# A helical minibinder on a bacterial cupin, one substitution at a time

The starting design is an 86-residue minibinder that lays two helices against strands and loops of a bacterial cupin domain-containing protein.

Target sequence: MIIDFDKIPEVHIDGFKGGKGRLDTRNYDDGKAKIMYSTLRPGASSGLHVHEGNCEIVFVISGIATFYYDDHVEECRAGQCHYCPEGHSHYMENLTDHDLVYFAVVK

Starting design: GREKVRETLRKIKQSIEQIKLLIEMIRRVEMRRRRRFEKGMESDEDIEQEERDKKLLARFFEYLRFLIENLIKNIKLFFKYLKELN

The predicted pose of the binder on its target:
Amino acid sequence: MIIDFDKIPEVHIDGFKGGKGRLDTRNYDDGKAKIMYSTLRPGASSGLHVHEGNCEIVFVISGIATFYYDDHVEECRAGQCHYCPEGHSHYMENLTDHDLVYFAVVK
Amino acid sequence: GREKVRETLRKIKQSIEQIKLLIEMIRRVEMRRRRRFEKGMESDEDIEQEERDKKLLARFFEYLRFLIENLIKNIKLFFKYLKELN
Repeated sequence: MIIDFDKIPEVHIDGFKGGKGRLDTRNYDDGKAKIMYSTLRPGASSGLHVHEGNCEIVFVISGIATFYYDDHVEECRAGQCHYCPEGHSHYMENLTDHDLVYFAVVK
Repeated sequence: GREKVRETLRKIKQSIEQIKLLIEMIRRVEMRRRRRFEKGMESDEDIEQEERDKKLLARFFEYLRFLIENLIKNIKLFFKYLKELN
């Protein structure tokens, strides 16, 4: 099957998962996987959380994501993928003045 | 309504859980710094790692402040919405 995000209405979220600022996202969720095309606005962040019973994959399309992964920090730039396995914690920030566009899967 | 009360309780529980997790992350970074200091911090790599850890802690404490402020805000809203149920 093909997921066409252009046909999914964009949802505007302030303080995604207890973070700061604005996330704009288009989600497909069939109960087995959550598949997202998202834009994290400048200065915004997701909230810190632990993946229990799932994992998360974040592929950066454009911009730079700063990930706080367990007790470490790393940048994920366009073309790179951040992987948060089950049992690990993370959150991300957009510390730049440009949009962070990314593709994500929670499974 | 009751929906606002339930939603503010959810946010309160979320903030508490995030604070607990962040405190554990801070503790791990501080333990790593202490171990580095106890070994004798002499290499350029040790100096660079210490600077990264100090910056990381600064970000974690700023985030902790945000979580505490958000928790206080949601506790105030919780009592406001409870009063509105009368």

Helix 1 runs past the target's L48 toward D70 and D71. Helix 2 stretches from the target's V73 and Y68, across Y91, to the loop holding G19 and K20. Every structure and binding effect described here is computed, not measured. Each candidate carries one substitution in the binder and is compared with the parent, the best design up to that point.

## Helix 2 and the target's tyrosines

What does Y63V do to a tyrosine that packs against the target's L48 and Y91 and hydrogen-bonds to the L48 backbone? The candidate is predicted to bind worse. Valine only grazes Y91, and probably lacks the reach to replace either the ring or its hydroxyl.

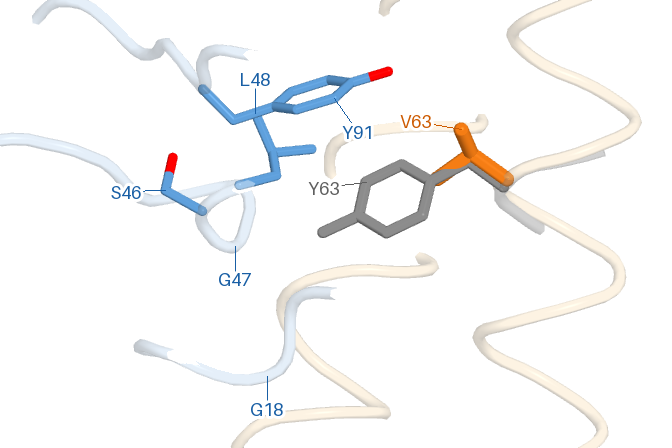
Y63V near target residues G47, L48 and Y91, with the old side chain gray, the new one orange and the target's residues blue. Dashes in these pictures mark polar contacts in a single prediction; the discussion ignores those that don't recur across predictions.

Can R59K stand in for an arginine that forms a salt bridge with the target's E93? Computed binding is about level, and the parent stays. Lysine keeps the bridge and rests against the target's Y68, so either long, positive side chain seems to serve.

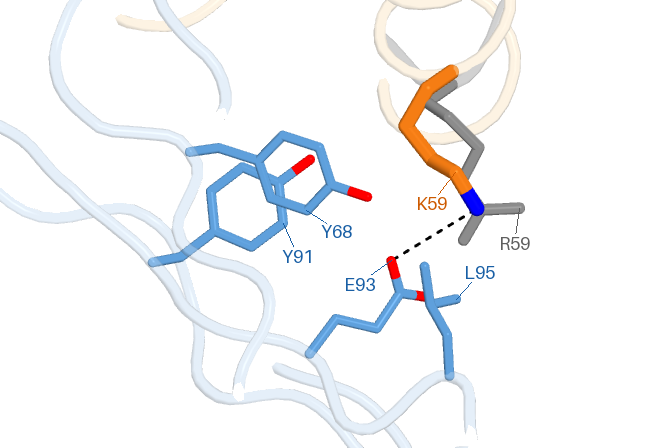
R59K with the target's Y68, Y91 and E93.

## The patch around the target's Y68 and D71

How does R28E fare, where the arginine lies against the target's D71? It is a far poorer predicted binder, and no reliable bound arrangement emerges. A likely cause is repulsion between the glutamate and the target's acidic pair, D70 and D71.

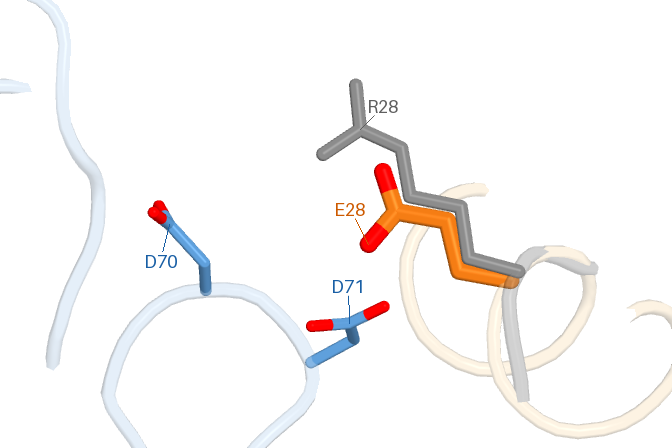
R28E, laid onto the earlier design's pose, beside the target's D70 and D71.

What comes of L56M, at a leucine nestled against the target's Y68, H72 and V73? Computed binding goes up, and this candidate becomes the parent. Methionine keeps those neighbors and also reaches the target's D71, while the binder's R52 settles against V73. The longer, more flexible chain may follow this surface more closely.

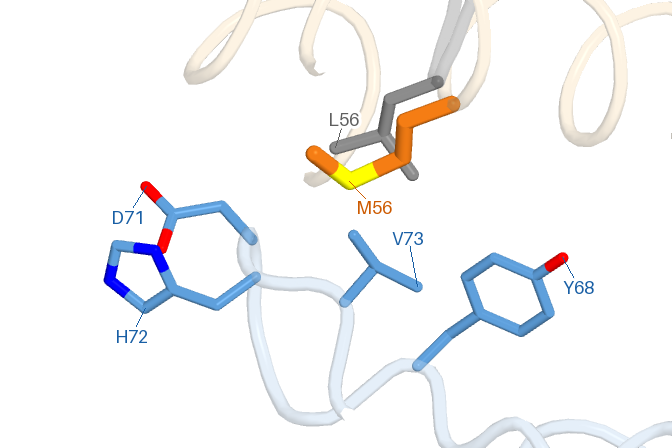
L56M among the target's Y68, D71, H72 and V73.

And R59W, replacing an arginine that now touches the target's Y68 as well as pairing with E93? The design is predicted to bind much worse, with no dependable placement on the target. Unlike lysine, tryptophan cannot form the salt bridge, and its rigid bulk may also be hard to fit.

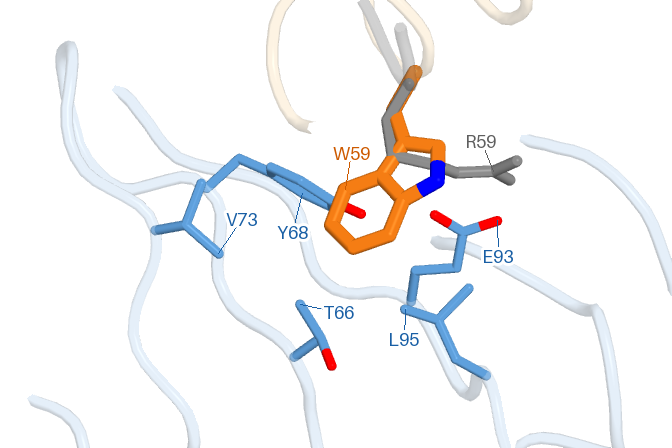
R59W near the target's Y68, V73 and E93.

What happens with M25L, where methionine packs against the target's L48 and D70? The result is a better predicted binder and the new parent, carrying L56M + M25L. Leucine adds contact with the target's D71, though the binder's L21 lets go of the target's H49 and V50. A compact, branched side chain may fit here with less freedom to lose on binding.

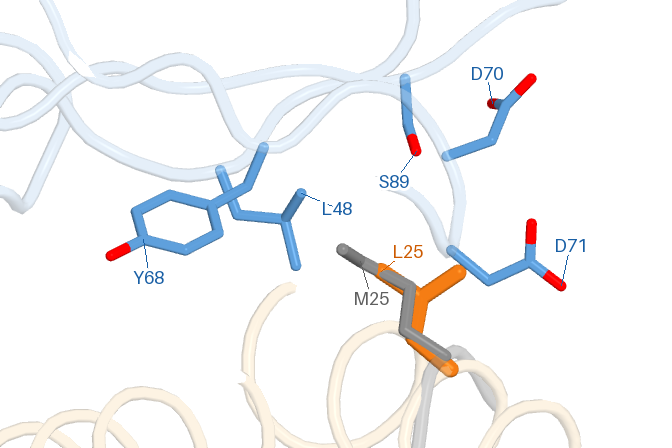
M25L with the target's L48, D70 and D71.

## The target's L48 and its surroundings

What does L67Y make of a leucine that only brushes the target's G18? Computed binding goes down. The new tyrosine packs on the target's L48 and hydrogen-bonds to its backbone, but the binder's Y63 loses those very interactions. The two tyrosines appear to compete for one spot.

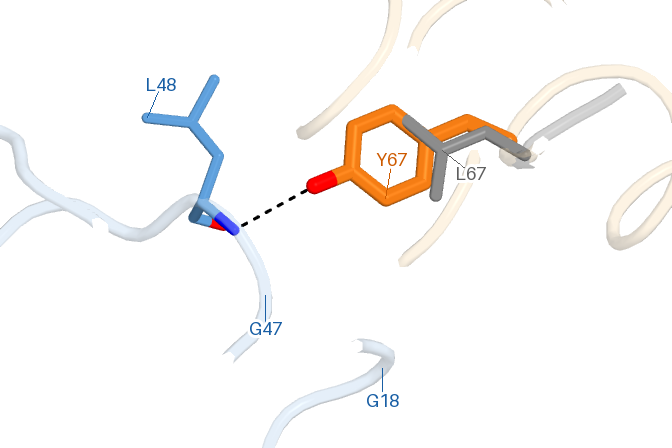
L67Y beside the target's G18, G47 and L48.

How about L25Y, at the leucine lying against the target's L48, D70 and D71? This candidate is predicted to bind worse. Tyrosine keeps that packing and adds hydrogen bonds to the target's D70 backbone and to both the backbone and side chain of S89. The contacts alone do not explain the drop, though fitting a large ring and burying its hydroxyl may be costly.

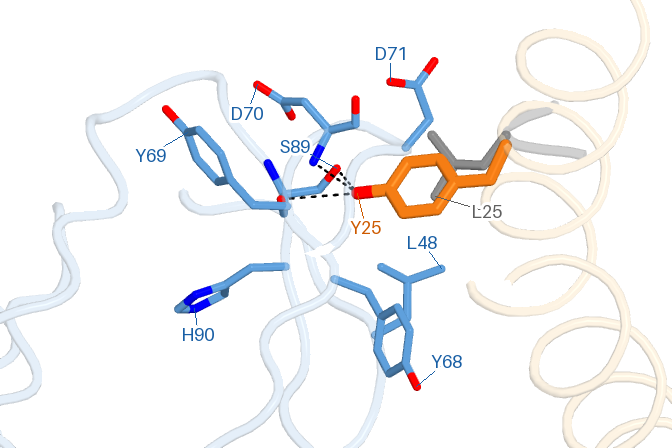
L25Y with the target's L48, D70, D71 and S89.

Where does Y63D lead, given the tyrosine's packing on the target's L48 and Y91 and its bond to the L48 backbone? Computed binding falls sharply. Aspartate forms a salt bridge with the target's K20 and a hydrogen bond to Y91, but leaves L48. Together with the valine result, this suggests that the position needs the tyrosine's reach and packing, which new polar contacts do not replace.

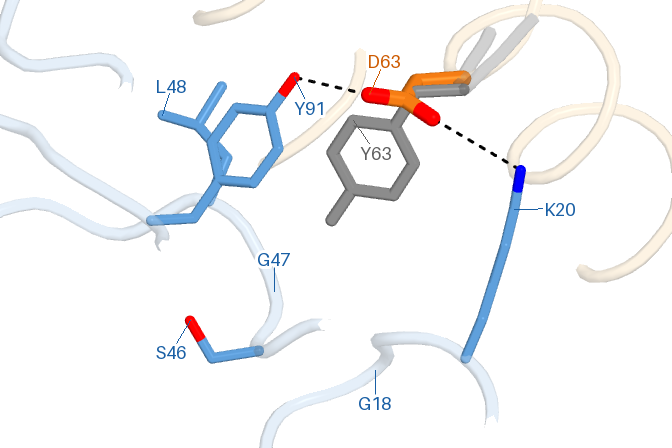
Y63D near the target's K20, L48 and Y91.

What follows from F60L, where the ring sits against the target's Y68 and Y91? A poorer predicted binder results. Leucine keeps only Y91, and helix 1 loosens too: the binder's L25 loses the target's L48 and D70, and its R28 loses D71. The phenylalanine may help seat both helices.

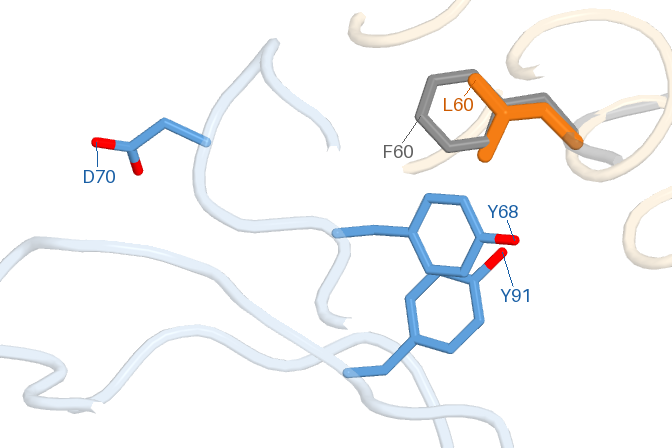
F60L with the target's Y68, D70 and Y91.

How does Q18S affect a glutamine that hydrogen-bonds to the target's backbone at K17 and L48? The design is predicted to bind worse. Serine keeps the bond to L48 alone, presumably because it is too short to bridge the two loops as the amide does.

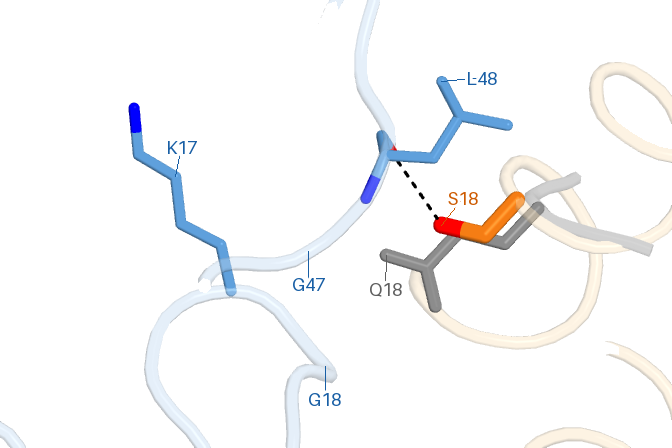
Q18S near the target's K17, G18 and L48.

## The rim, from the target's K20 to V50

What changes with E62D, at a glutamate paired with the target's K20? Computed binding hardly moves, so the parent is kept. The shorter aspartate still makes the salt bridge, perhaps because the flexible lysine can adjust to meet it.

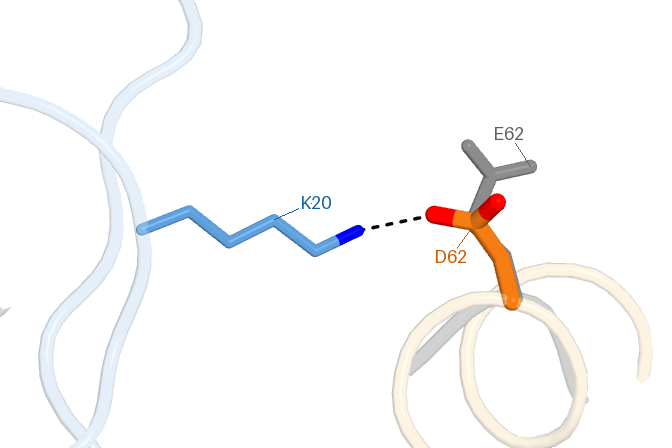
E62D and the target's K20.

Does L21M make a difference where leucine rests on the target's L48? Predicted binding is much the same, and the substitution is not carried forward. Methionine also reaches the target's V50, but that contact comes and goes across candidates and seems to count for little by itself.

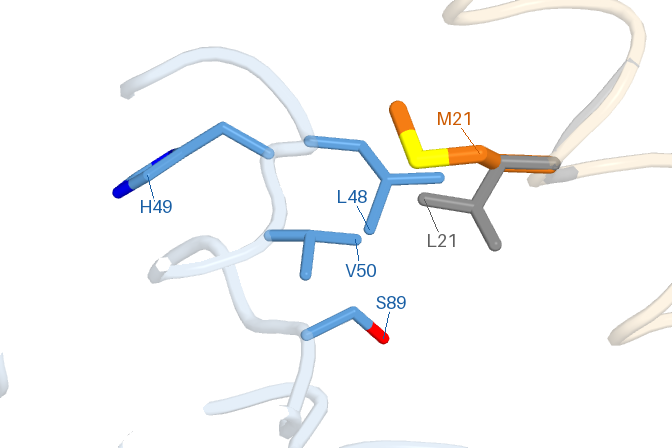
L21M beside the target's L48, H49, V50 and S89.

What about F66L, at a ring that covers the target's G19 and K20? Computed binding goes down. Leucine touches K20 but not G19, and the binder's E62 loses its salt bridge to K20. Glycine leaves the backbone exposed, and a flat ring probably lies on it better than a branched chain does.

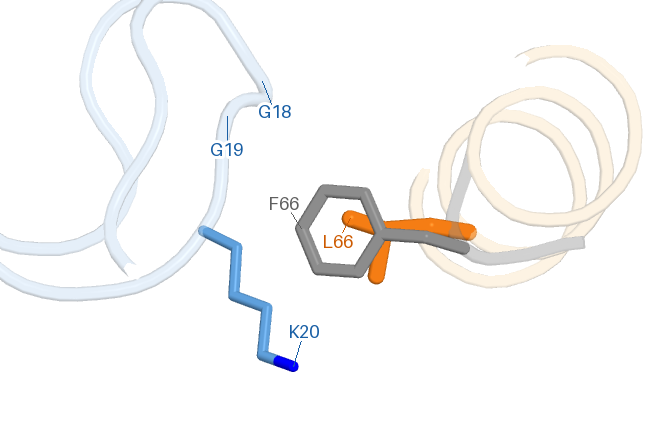
F66L against the target's G18, G19 and K20.

## Along helix 1

What does the charge reversal E17R do at a position with no lasting target contact? The candidate is predicted to bind about as well as the parent, which stays. Arginine finds no steady partner either, which likely explains the indifference.

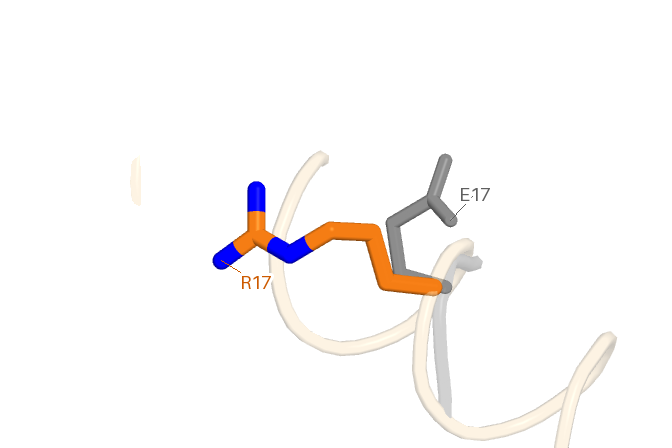
E17R, with no target residue close enough to be drawn.

How does L22F play out, at another leucine packed on the target's L48? It gives a much poorer predicted binder. The ring touches the target's L48 and Y91, but the binder's Y63 loses its hold on L48 and bonds to the target's S46 backbone instead. The binder's E62 also parts from the target's K20. The extra bulk seems to crowd Y63 out of place.

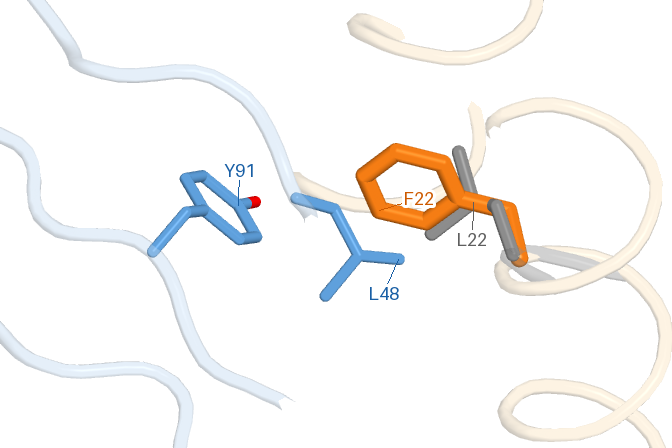
L22F with the target's L48 and Y91.

And L22A, at the same leucine against the target's L48? Computed binding drops, though not steeply. Alanine scarcely reaches L48, and the bridge from the binder's E62 to the target's K20 is again lost. Leucine appears to fill a space that alanine leaves open and phenylalanine overfills.

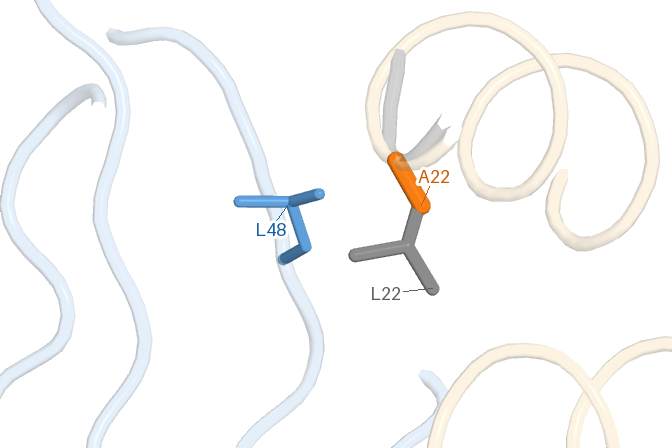
L22A beside the target's L48.

What is the effect of V29P, where valine only skims the target's D71? The design is predicted to bind far worse. Proline makes no steady target contact, but so small a loss hardly explains the result. Lacking a backbone NH, it probably distorts helix 1 between the binder's R28 and R32, both of which engage D71 in the parent.

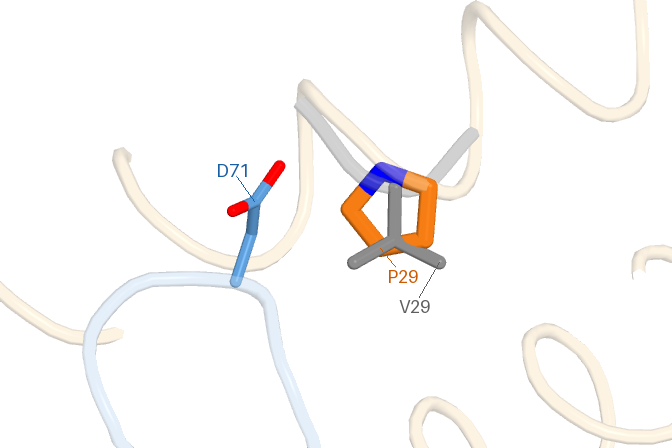
V29P near the target's D71.

## What this target wants

The best design overall carries L56M + M25L. It is predicted to bind far better than the starting design, and its modelled interface is a confident one.

Final design: GREKVRETLRKIKQSIEQIKLLIELIRRVEMRRRRRFEKGMESDEDIEQEERDKKMLARFFEYLRFLIENLIKNIKLFFKYLKELN

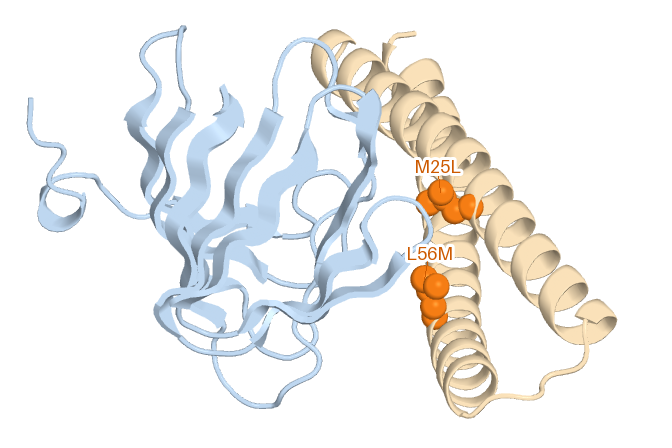
The final complex, with the target pale blue, the binder pale orange and the side chains that differ from the start shown as orange spheres.

The predictions favor a closely fitted wrap around the target's L48: leucines at binder positions 22 and 25, tyrosine at 63, and a glutamine at 18 that reaches the backbone of both K17 and L48. On helix 2, they favor methionine at 56 against the target's Y68 to V73 patch, phenylalanine at 60 against Y68 and Y91, and phenylalanine at 66 over G19 and K20.

Charges do best in the models when they complement the target: arginine at binder position 28 by D71, arginine or lysine at 59 for E93, and glutamate or aspartate at 62 for K20. The binder's R32 also pairs with the target's D71, though it was never varied. Position 21 accepts leucine or methionine, and position 17 tolerates either charge.

The predictions argue against shrinking binder residues 18, 22, 60, 63 or 66, adding an aromatic ring at 22, 25, 59 or 67, placing an acid at 28 or 63, and putting proline within helix 1. Extra hydrogen bonds are no guarantee of better computed binding here, especially when they come at the expense of the packing around the target's L48.